Target, a PPC domain-containing protein from unclassified Elusimicrobiota: MKSRTVKRVFQFRVPPGEDLTEFLTEFCRAKKIRFGTVSCIGAVSKATLGYYEQIGKRYVKKILREELEIVSCLGNVSLRDGEPFLHLHAALSDAKLRTLGGHWFPGSTVFAAEVCITELSGSPETRLPDAASGLALWPCGL

Starting design, a 90-residue minibinder: HDSTDRELIRQLEELIRRHRARREAERRDDSSSDSEDDKDDDDYYYVNGGGDGDDNGYSRPRDPDRVEFIRQFIAIMDKLEAQRQRRRRQ

Modelled complex:
Amino acid sequence: MKSRTVKRVFQFRVPPGEDLTEFLTEFCRAKKIRFGTVSCIGAVSKATLGYYEQIGKRYVKKILREELEIVSCLGNVSLRDGEPFLHLHAALSDAKLRTLGGHWFPGSTVFAAEVCITELSGSPETRLPDAASGLALWPCGL
Amino acid sequence: HDSTDRELIRQLEELIRRHRARREAERRDDSSSDSEDDKDDDDYYYVNGGGDGDDNGYSRPRDPDRVEFIRQFIAIMDKLEAQRQRRRRQ
Repeated sequence: MKSRTVKRVFQFRVPPGEDLTEFLTEFCRAKKIRFGTVSCIGAVSKATLGYYEQIGKRYVKKILREELEIVSCLGNVSLRDGEPFLHLHAALSDAKLRTLGGHWFPGSTVFAAEVCITELSGSPETRLPDAASGLALWPCGL
Repeated sequence: HDSTDRELIRQLEELIRRHRARREAERRDDSSSDSEDDKDDDDYYYVNGGGDGDDNGYSRPRDPDRVEFIRQFIAIMDKLEAQRQRRRRQ
């Protein structure tokens, strides 16, 4: 298992109105970030979350058309088909402070999003199809 | 020093304002088509996840206006950071 050092750390605010996934993907392309960790807090007025059905090997997606707190959004950037790929999960809270979470899909409208990306050294991991799970995963190292 | 930072911040704020206005205008043009399937009480739907086949939006054509906005946003932010680094040496 490889240890890695930190190359660069980027802290910034995503402009309001943007889709978080699309913005971060283009940011990683522009900065040539190929492997790293991502964290975000803030608020959205629209989000799309999903839950993976492990037997059926498919996502159930839900579009949330409401103002929500980004209580946490955590994930990573790695490669898929040679391009930066954002894998994000989030916990979102509504006006009554009820929280729900899942896999973060494109289809958000940012109100305020404060992001930290930590770029990691070395060869990036690449996501490949995994027949057993039905997901694109990094190879399992032994 | 301060005047250059304020000009860059002003440019950034104007860039964000113009981009948001463009996206709002686009959203109004598309709103009637977006409402056609929104009568369903459950906003749930299934997406095939098989292998690399999950639709995360990464395979969609890139919007050239958004790409240009992000490029310009990053360029201004890089200039601000470079000026802050110069001040630390002084």

The binder's two helices meet a site with a nonpolar patch (Pro15, Phe23, Phe27) and charged neighbors (Glu18, Glu22, Glu26, Lys31). Its long connecting loop runs beside the target strand from Arg58 to Ile63. Below, mutations are always the binder's, and three-letter names are the target's unless marked otherwise.

All structures and outcomes here are a model's predictions, plausible but never checked by experiment. Each trial is compared with the baseline, the best design so far.

## Trial 1

What follows from changing histidine 19 to tyrosine, tyrosine 45 to aspartate and phenylalanine 73 to tryptophan? The histidine hydrogen-bonds to Glu18, the tyrosine lies against Lys61 and Ile63 with a backbone bond to Lys61, and the phenylalanine rests on Pro15 and Phe23.

Prediction: Computed binding goes up, and all three mutations enter the baseline. Positions 19 and 45 largely lose contact, but the tryptophan also reaches Phe12 and Phe27. Its larger ring probably covers the nonpolar patch better, though it is not tested alone.

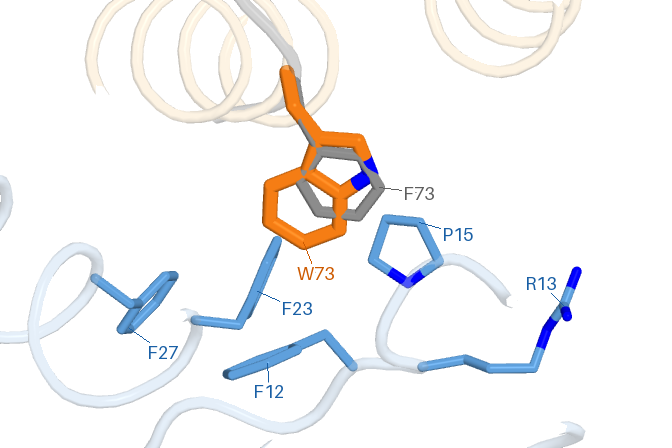
Phenylalanine 73 to tryptophan near Phe12, Pro15, Phe23 and Phe27, with the old side chain gray, the new orange and the target blue. Dashes in these pictures mark polar contacts in a single prediction; the text goes by what most predictions agree on, which may be fewer bonds.

## Trial 2

What about lysine 39 to arginine, aspartate 55 to proline and aspartate 78 to asparagine? The first two graze Arg65 and Phe105 respectively, and the third forms a salt bridge with Lys31.

Prediction: Computed binding goes down, so the baseline stays. The arginine has no lasting partner, the proline meets Ala136, and the asparagine hydrogen-bonds to Lys31. Losing the charge opposite that lysine may be the cost.

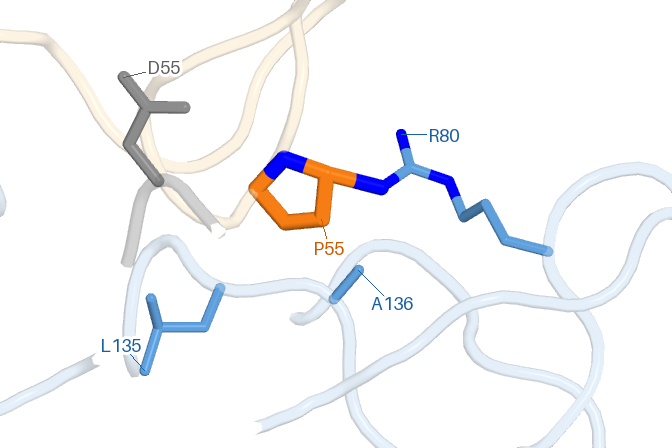
Aspartate 55 to proline near Arg80, Leu135 and Ala136.

## Trial 3

Helix 2 forms salt bridges to Glu18 and Glu22 through position 66. What does arginine 66 to histidine do?

Prediction: This mutation alone sends computed binding up and is carried forward. Histidine hydrogen-bonds to Glu18 and still leans on Glu22. A compact ring may fit here better than a long, flexible chain, but the contacts do not clearly explain the gain.

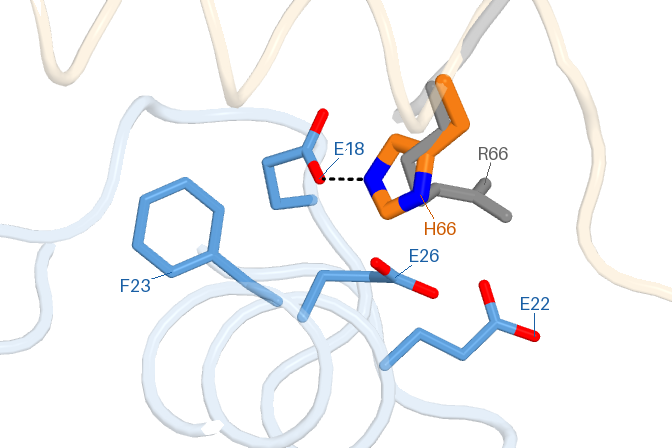
Arginine 66 to histidine beside Glu18 and Glu22.

## Trial 4

How does the loop take aspartate 38 to asparagine, aspartate 42 to asparagine and asparagine 48 to aspartate? Position 38 pairs with Arg65, 42 brushes Lys62, and 48 skims Lys57 and Arg58.

Prediction: Computed binding holds about level, leaving the baseline in place. The Arg65 salt bridge goes, while position 42 settles on Lys62 and other loop residues reach Arg80, Phe85 and His103. These changes may offset each other.

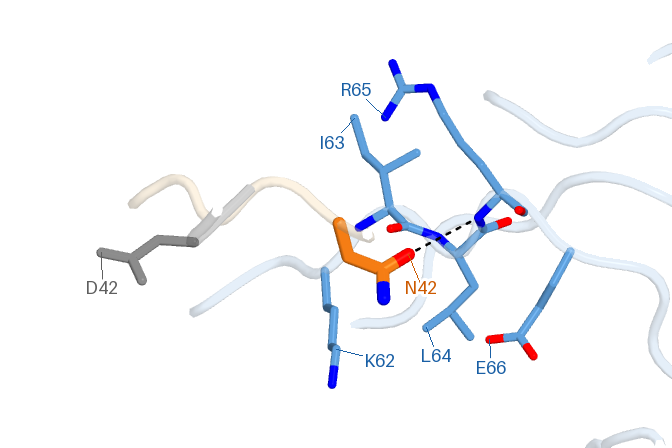
Aspartate 42 to asparagine near Lys62 and Ile63.

## Trial 5

Position 33, in the loop, has no stable partner. Does serine 33 to glutamate matter?

Prediction: There is little change in computed binding, and the mutation is dropped. The added charge finds no partner either.

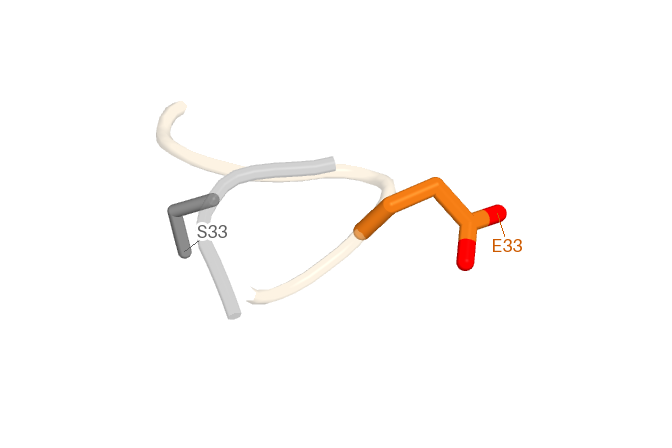
Serine 33 to glutamate, with no target residue close by.

## Trial 6

What comes of arginine 20 to lysine, glycine 50 to proline, valine 67 to tryptophan and isoleucine 74 to leucine? In order, the old residues rest on Pro16, bond to the Gly134 backbone, graze Glu26 and lie against Phe27.

Prediction: Computed binding goes down sharply, and none is kept. The binder shifts, and the lysine loses Pro16. Proline touches Gly134 but has no backbone NH to donate, tryptophan presses on Glu26, and leucine stays on Phe27. Extra bulk at 67 could displace the helix, though any of the four may contribute.

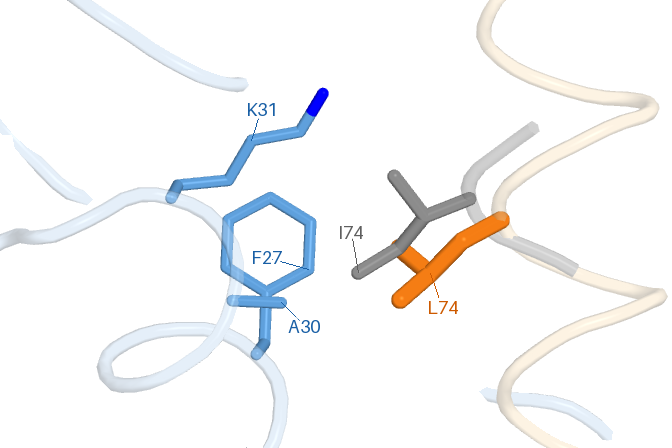
Isoleucine 74 to leucine beside Phe27, Ala30 and Lys31.

## Trial 7

What happens with aspartate 41 to methionine, tyrosine 46 to glycine, aspartate 54 to glycine and isoleucine 70 to valine? Position 41 is free, 46 lies on Arg58 and Val60, 54 skims Tyr59, Lys61 and Phe105, and 70 sits on Phe23 and Glu26.

Prediction: Up goes computed binding, and all four join the baseline. Valine keeps both partners, the other three make little or no contact, and the loop loses some of its hold on Lys61. The smaller valine might seat the helix better, but the contacts leave the gain unexplained.

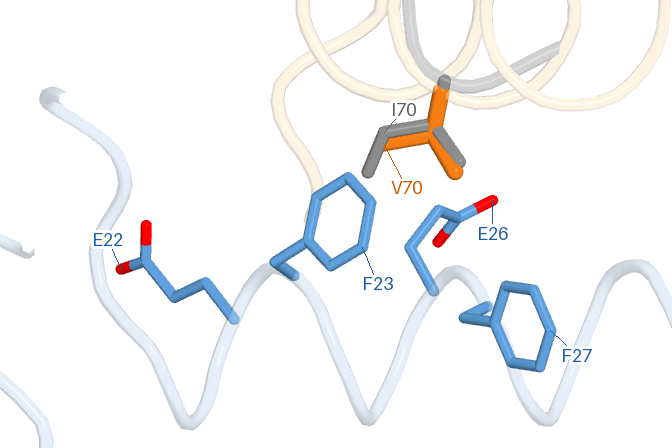
Isoleucine 70 to valine near Phe23, Glu26 and Phe27.

## Trial 8

What is the effect of arginine 23 to alanine, aspartate 40 to isoleucine and aspartate 63 to serine? Position 23 grazes Glu18, 40 rests on Ile63, and 63 is unengaged.

Prediction: Computed binding barely moves, so the baseline stands. The binder repositions, the isoleucine only brushes Lys61, and binder Asp37 pairs with Arg65. The old contacts seem replaceable.

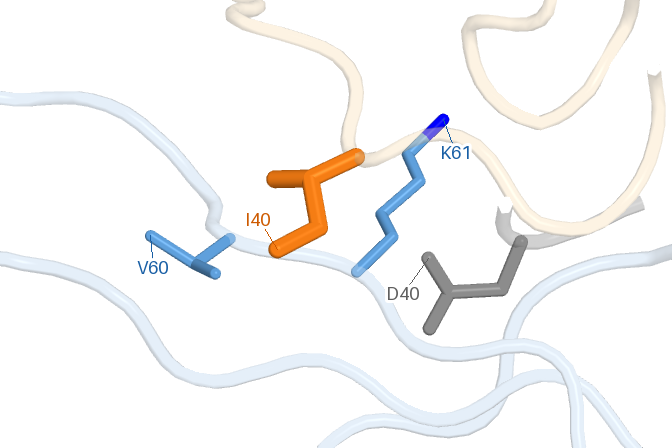
Aspartate 40 to isoleucine near Val60 and Lys61.

## Trial 9

How do aspartate 45 to glutamate, glycine 50 to glutamine, asparagine 56 to glutamine and valine 67 to isoleucine fare? Position 45 now forms a salt bridge with Lys62, 50 is free, 56 touches Phe85, and 67 touches Glu26.

Prediction: With computed binding about the same, none is adopted. The glutamate moves to Lys61 and the isoleucine loosens from Glu26. The glutamine at 56 contacts Tyr59, Leu135 and Ala136 and hydrogen-bonds to His103 and Ala136. Ordering a flexible loop may cost what such contacts earn.

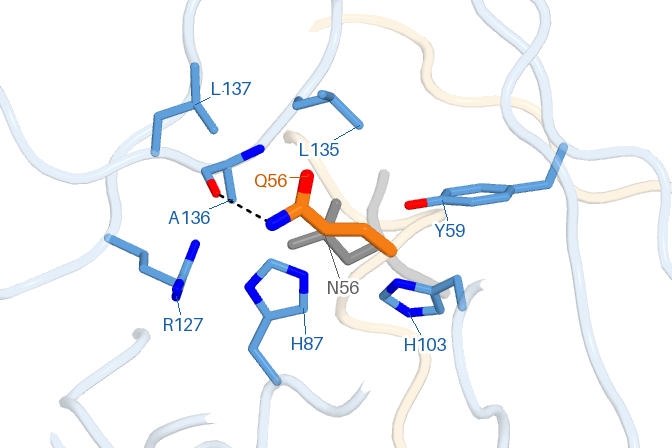
Asparagine 56 to glutamine among Tyr59, His103, Leu135 and Ala136.

## Trial 10

What results from aspartate 40 to glutamine, arginine 62 to glutamine and tryptophan 73 to serine? The aspartate touches Ile63, the arginine pairs with Glu26 beside the like-charged Arg29, and the tryptophan covers the nonpolar patch.

Prediction: The set takes computed binding down and is discarded. Position 40 lets go, 62 keeps only Arg29, and the serine scarcely reaches Pro15. Uncovering three phenylalanines is the likeliest cause, though the lost salt bridge may add to it.

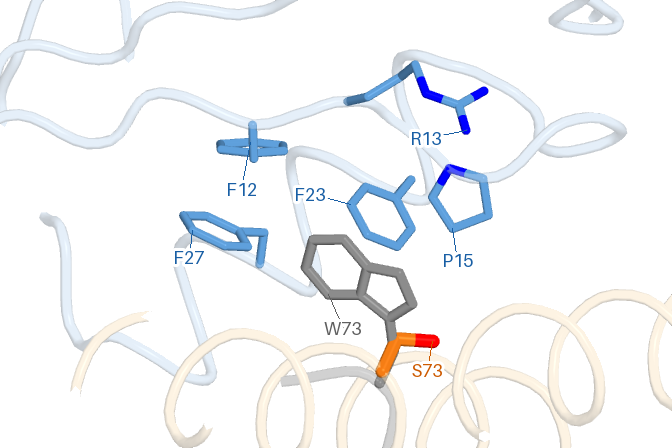
Tryptophan 73 to serine near Phe12, Pro15, Phe23 and Phe27.

## Trial 11

What does glycine 49 to proline do at a loop position with no regular contact?

Prediction: Computed binding is essentially unchanged, as is the baseline. Proline restricts the backbone but gains no partner.

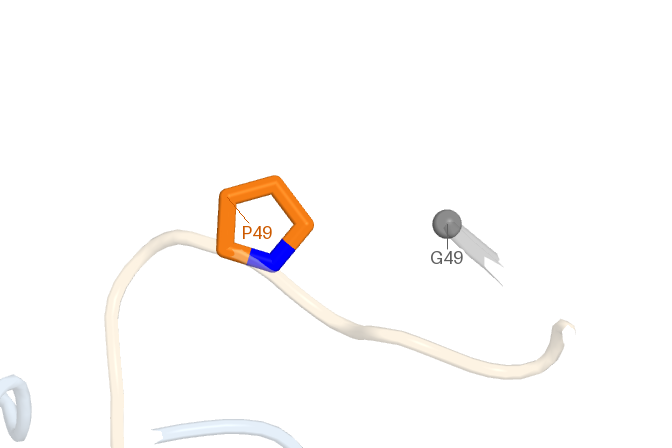
Glycine 49 to proline, with no target residue nearby.

## Trial 12

What about arginine 20 to tyrosine, valine 47 to arginine, asparagine 48 to serine and valine 67 to methionine? Position 20 lies on Pro16 and Gly17, 47 on Arg58 and 67 on Glu26, while 48 grazes Lys61.

Prediction: Computed binding goes down, and the baseline remains. Tyrosine trades Pro16 for hydrogen bonds to Gly17 and Glu18, methionine stays on Glu26, and positions 47 and 48 only skim the strand. The new arginine may be repelled by Arg58, but no cause is isolated.

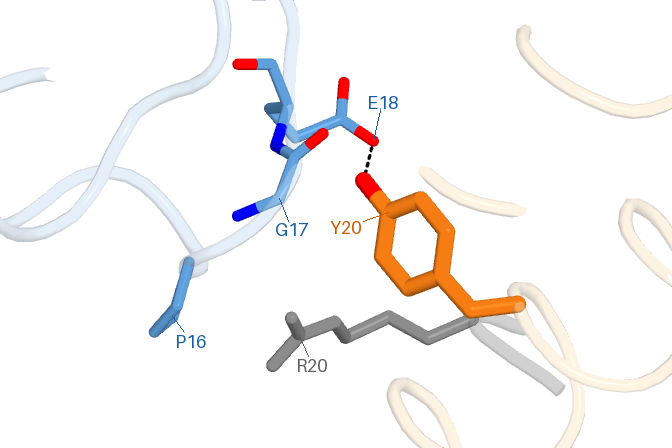
Arginine 20 to tyrosine beside Pro16, Gly17 and Glu18.

## Trial 13

What follows from serine 33 to glutamate, aspartate 55 to arginine and asparagine 56 to proline? Only the asparagine has a partner, Phe85.

Prediction: Computed binding stays roughly where it was, and nothing carries over. The binder shifts and none of the new residues holds a contact, suggesting that Phe85 contributes little.

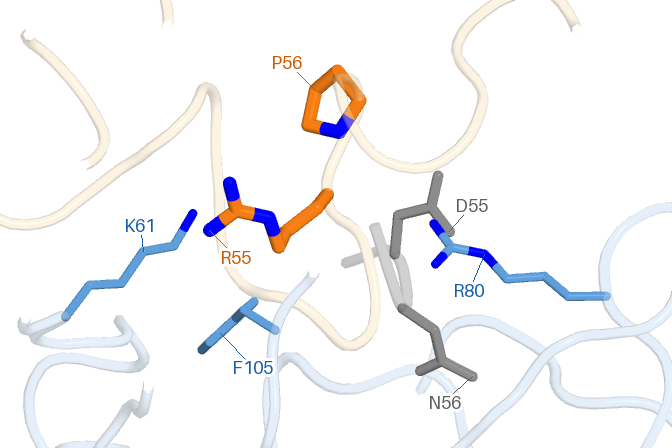
Asparagine 56 to proline and aspartate 55 to arginine near Lys61, Arg80 and Phe105.

## Trial 14

Positions 43, 49 and 53 lack stable partners. How do aspartate 43 to alanine, glycine 49 to proline and glycine 53 to aspartate fare?

Prediction: No real change appears in computed binding, so the baseline holds. Proline brushes Lys57 and Arg58, and the new aspartate forms a salt bridge with Lys61, probably too exposed to add much.

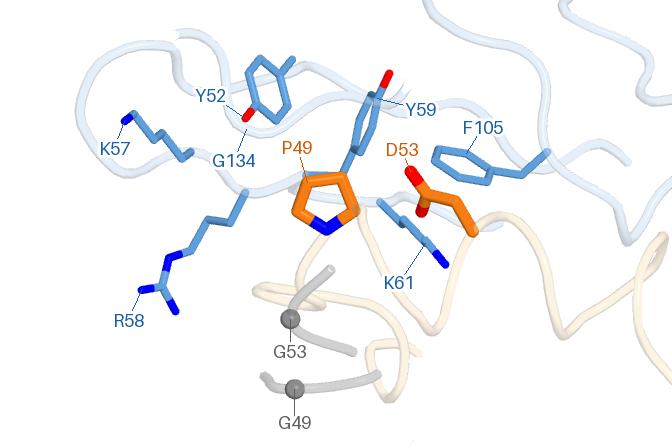
Glycine 53 to aspartate and glycine 49 to proline near Lys57, Arg58 and Lys61.

## Trial 15

What does aspartate 37 to tryptophan bring to a loop position with no firm contact?

Prediction: Computed binding remains level, and the mutation is left out. The large ring finds no lasting surface to cover.

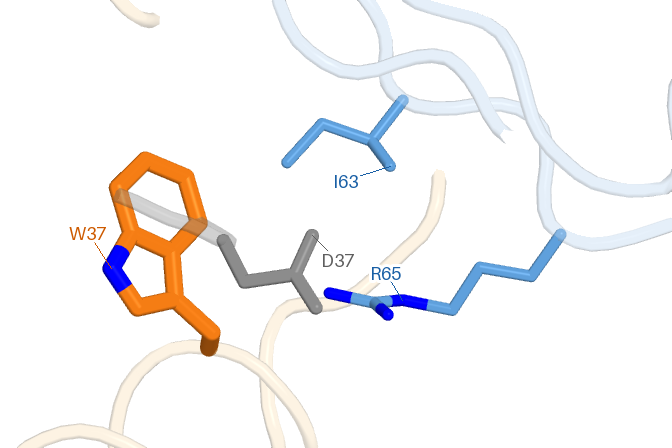
Aspartate 37 to tryptophan near Ile63 and Arg65.

## Trial 16

What does aspartate 40 to isoleucine do alone, replacing a residue that rests on Ile63?

Prediction: It leaves computed binding about the same and is not kept. The binder moves and the contact disappears, so that contact seems dispensable.

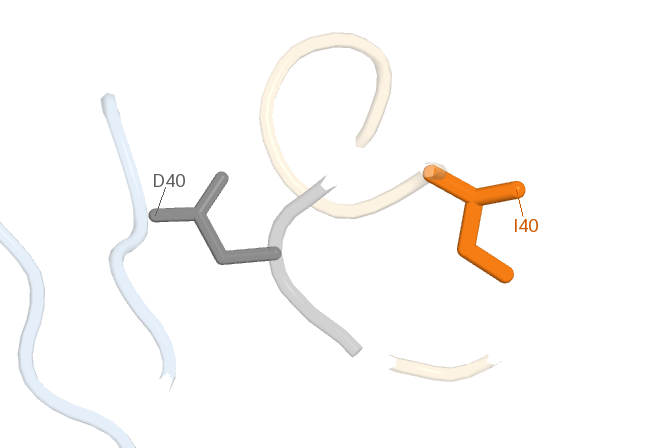
Aspartate 40 to isoleucine, with no target residue close by.

## Trial 17

Position 33 is still unengaged. How does serine 33 to glutamate fare alone on this baseline?

Prediction: Again computed binding hardly changes, and the baseline stays. The glutamate remains without a partner.

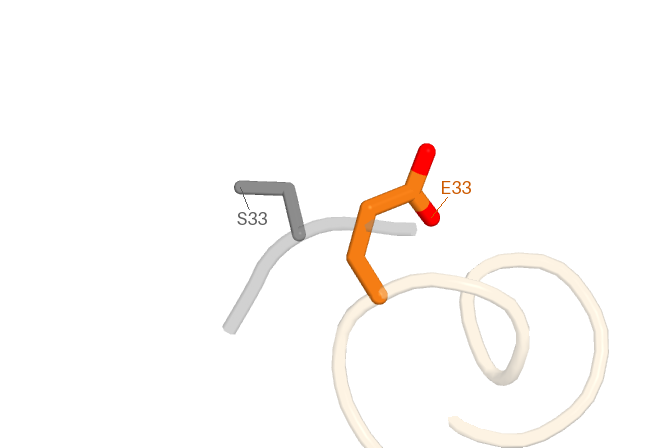
Serine 33 to glutamate, away from the target.

## Trial 18

What does asparagine 56 to proline do by itself, where the asparagine touches Phe85?

Prediction: Computed binding is much as before, and the mutation is set aside. The binder shifts and the proline merely grazes Lys61, again suggesting a tolerant position.

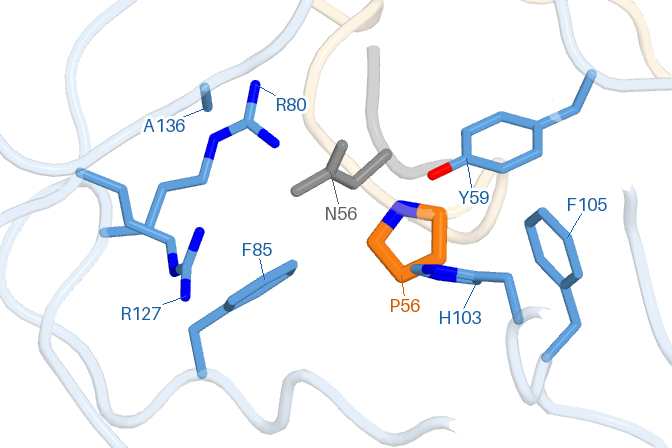
Asparagine 56 to proline near Tyr59, Phe85 and His103.

## What the predictions favor

The best design carries the mutations of trials 1, 3 and 7. Its computed binding is far above the start's, and its interface is modelled with confidence.

Final design: HDSTDRELIRQLEELIRRYRARREAERRDDSSSDSEDDKDMDDYDGVNGGGDGGDNGYSRPRDPDHVEFVRQWIAIMDKLEAQRQRRRRQ

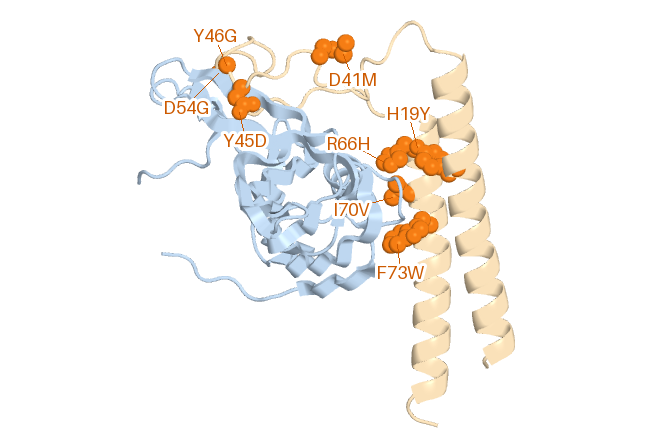
The whole final complex, with the target pale blue, the binder pale orange and the changed side chains as orange spheres.

The predictions favor an interface carried by helix 2. A large aromatic at binder position 73 covers Phe12, Pro15, Phe23 and Phe27, flanked by binder Phe69, Val70 and Ile74. Around this core, histidine at 66 meets Glu18 and Glu22, arginine at 62 pairs with Glu26, and aspartate at 78 pairs with Lys31. From helix 1, binder Ile16 and Arg20 cover Pro15 to Gly17. Of these choices, only the histidine is tested alone.

The changes to avoid, each seen only alongside others, are a small polar residue at 73, loss of charge at 62 or 78, replacing arginine at 20, and a much larger side chain at 67. The long loop tolerates many mutations, but new contacts there bring no clear gain in predicted binding.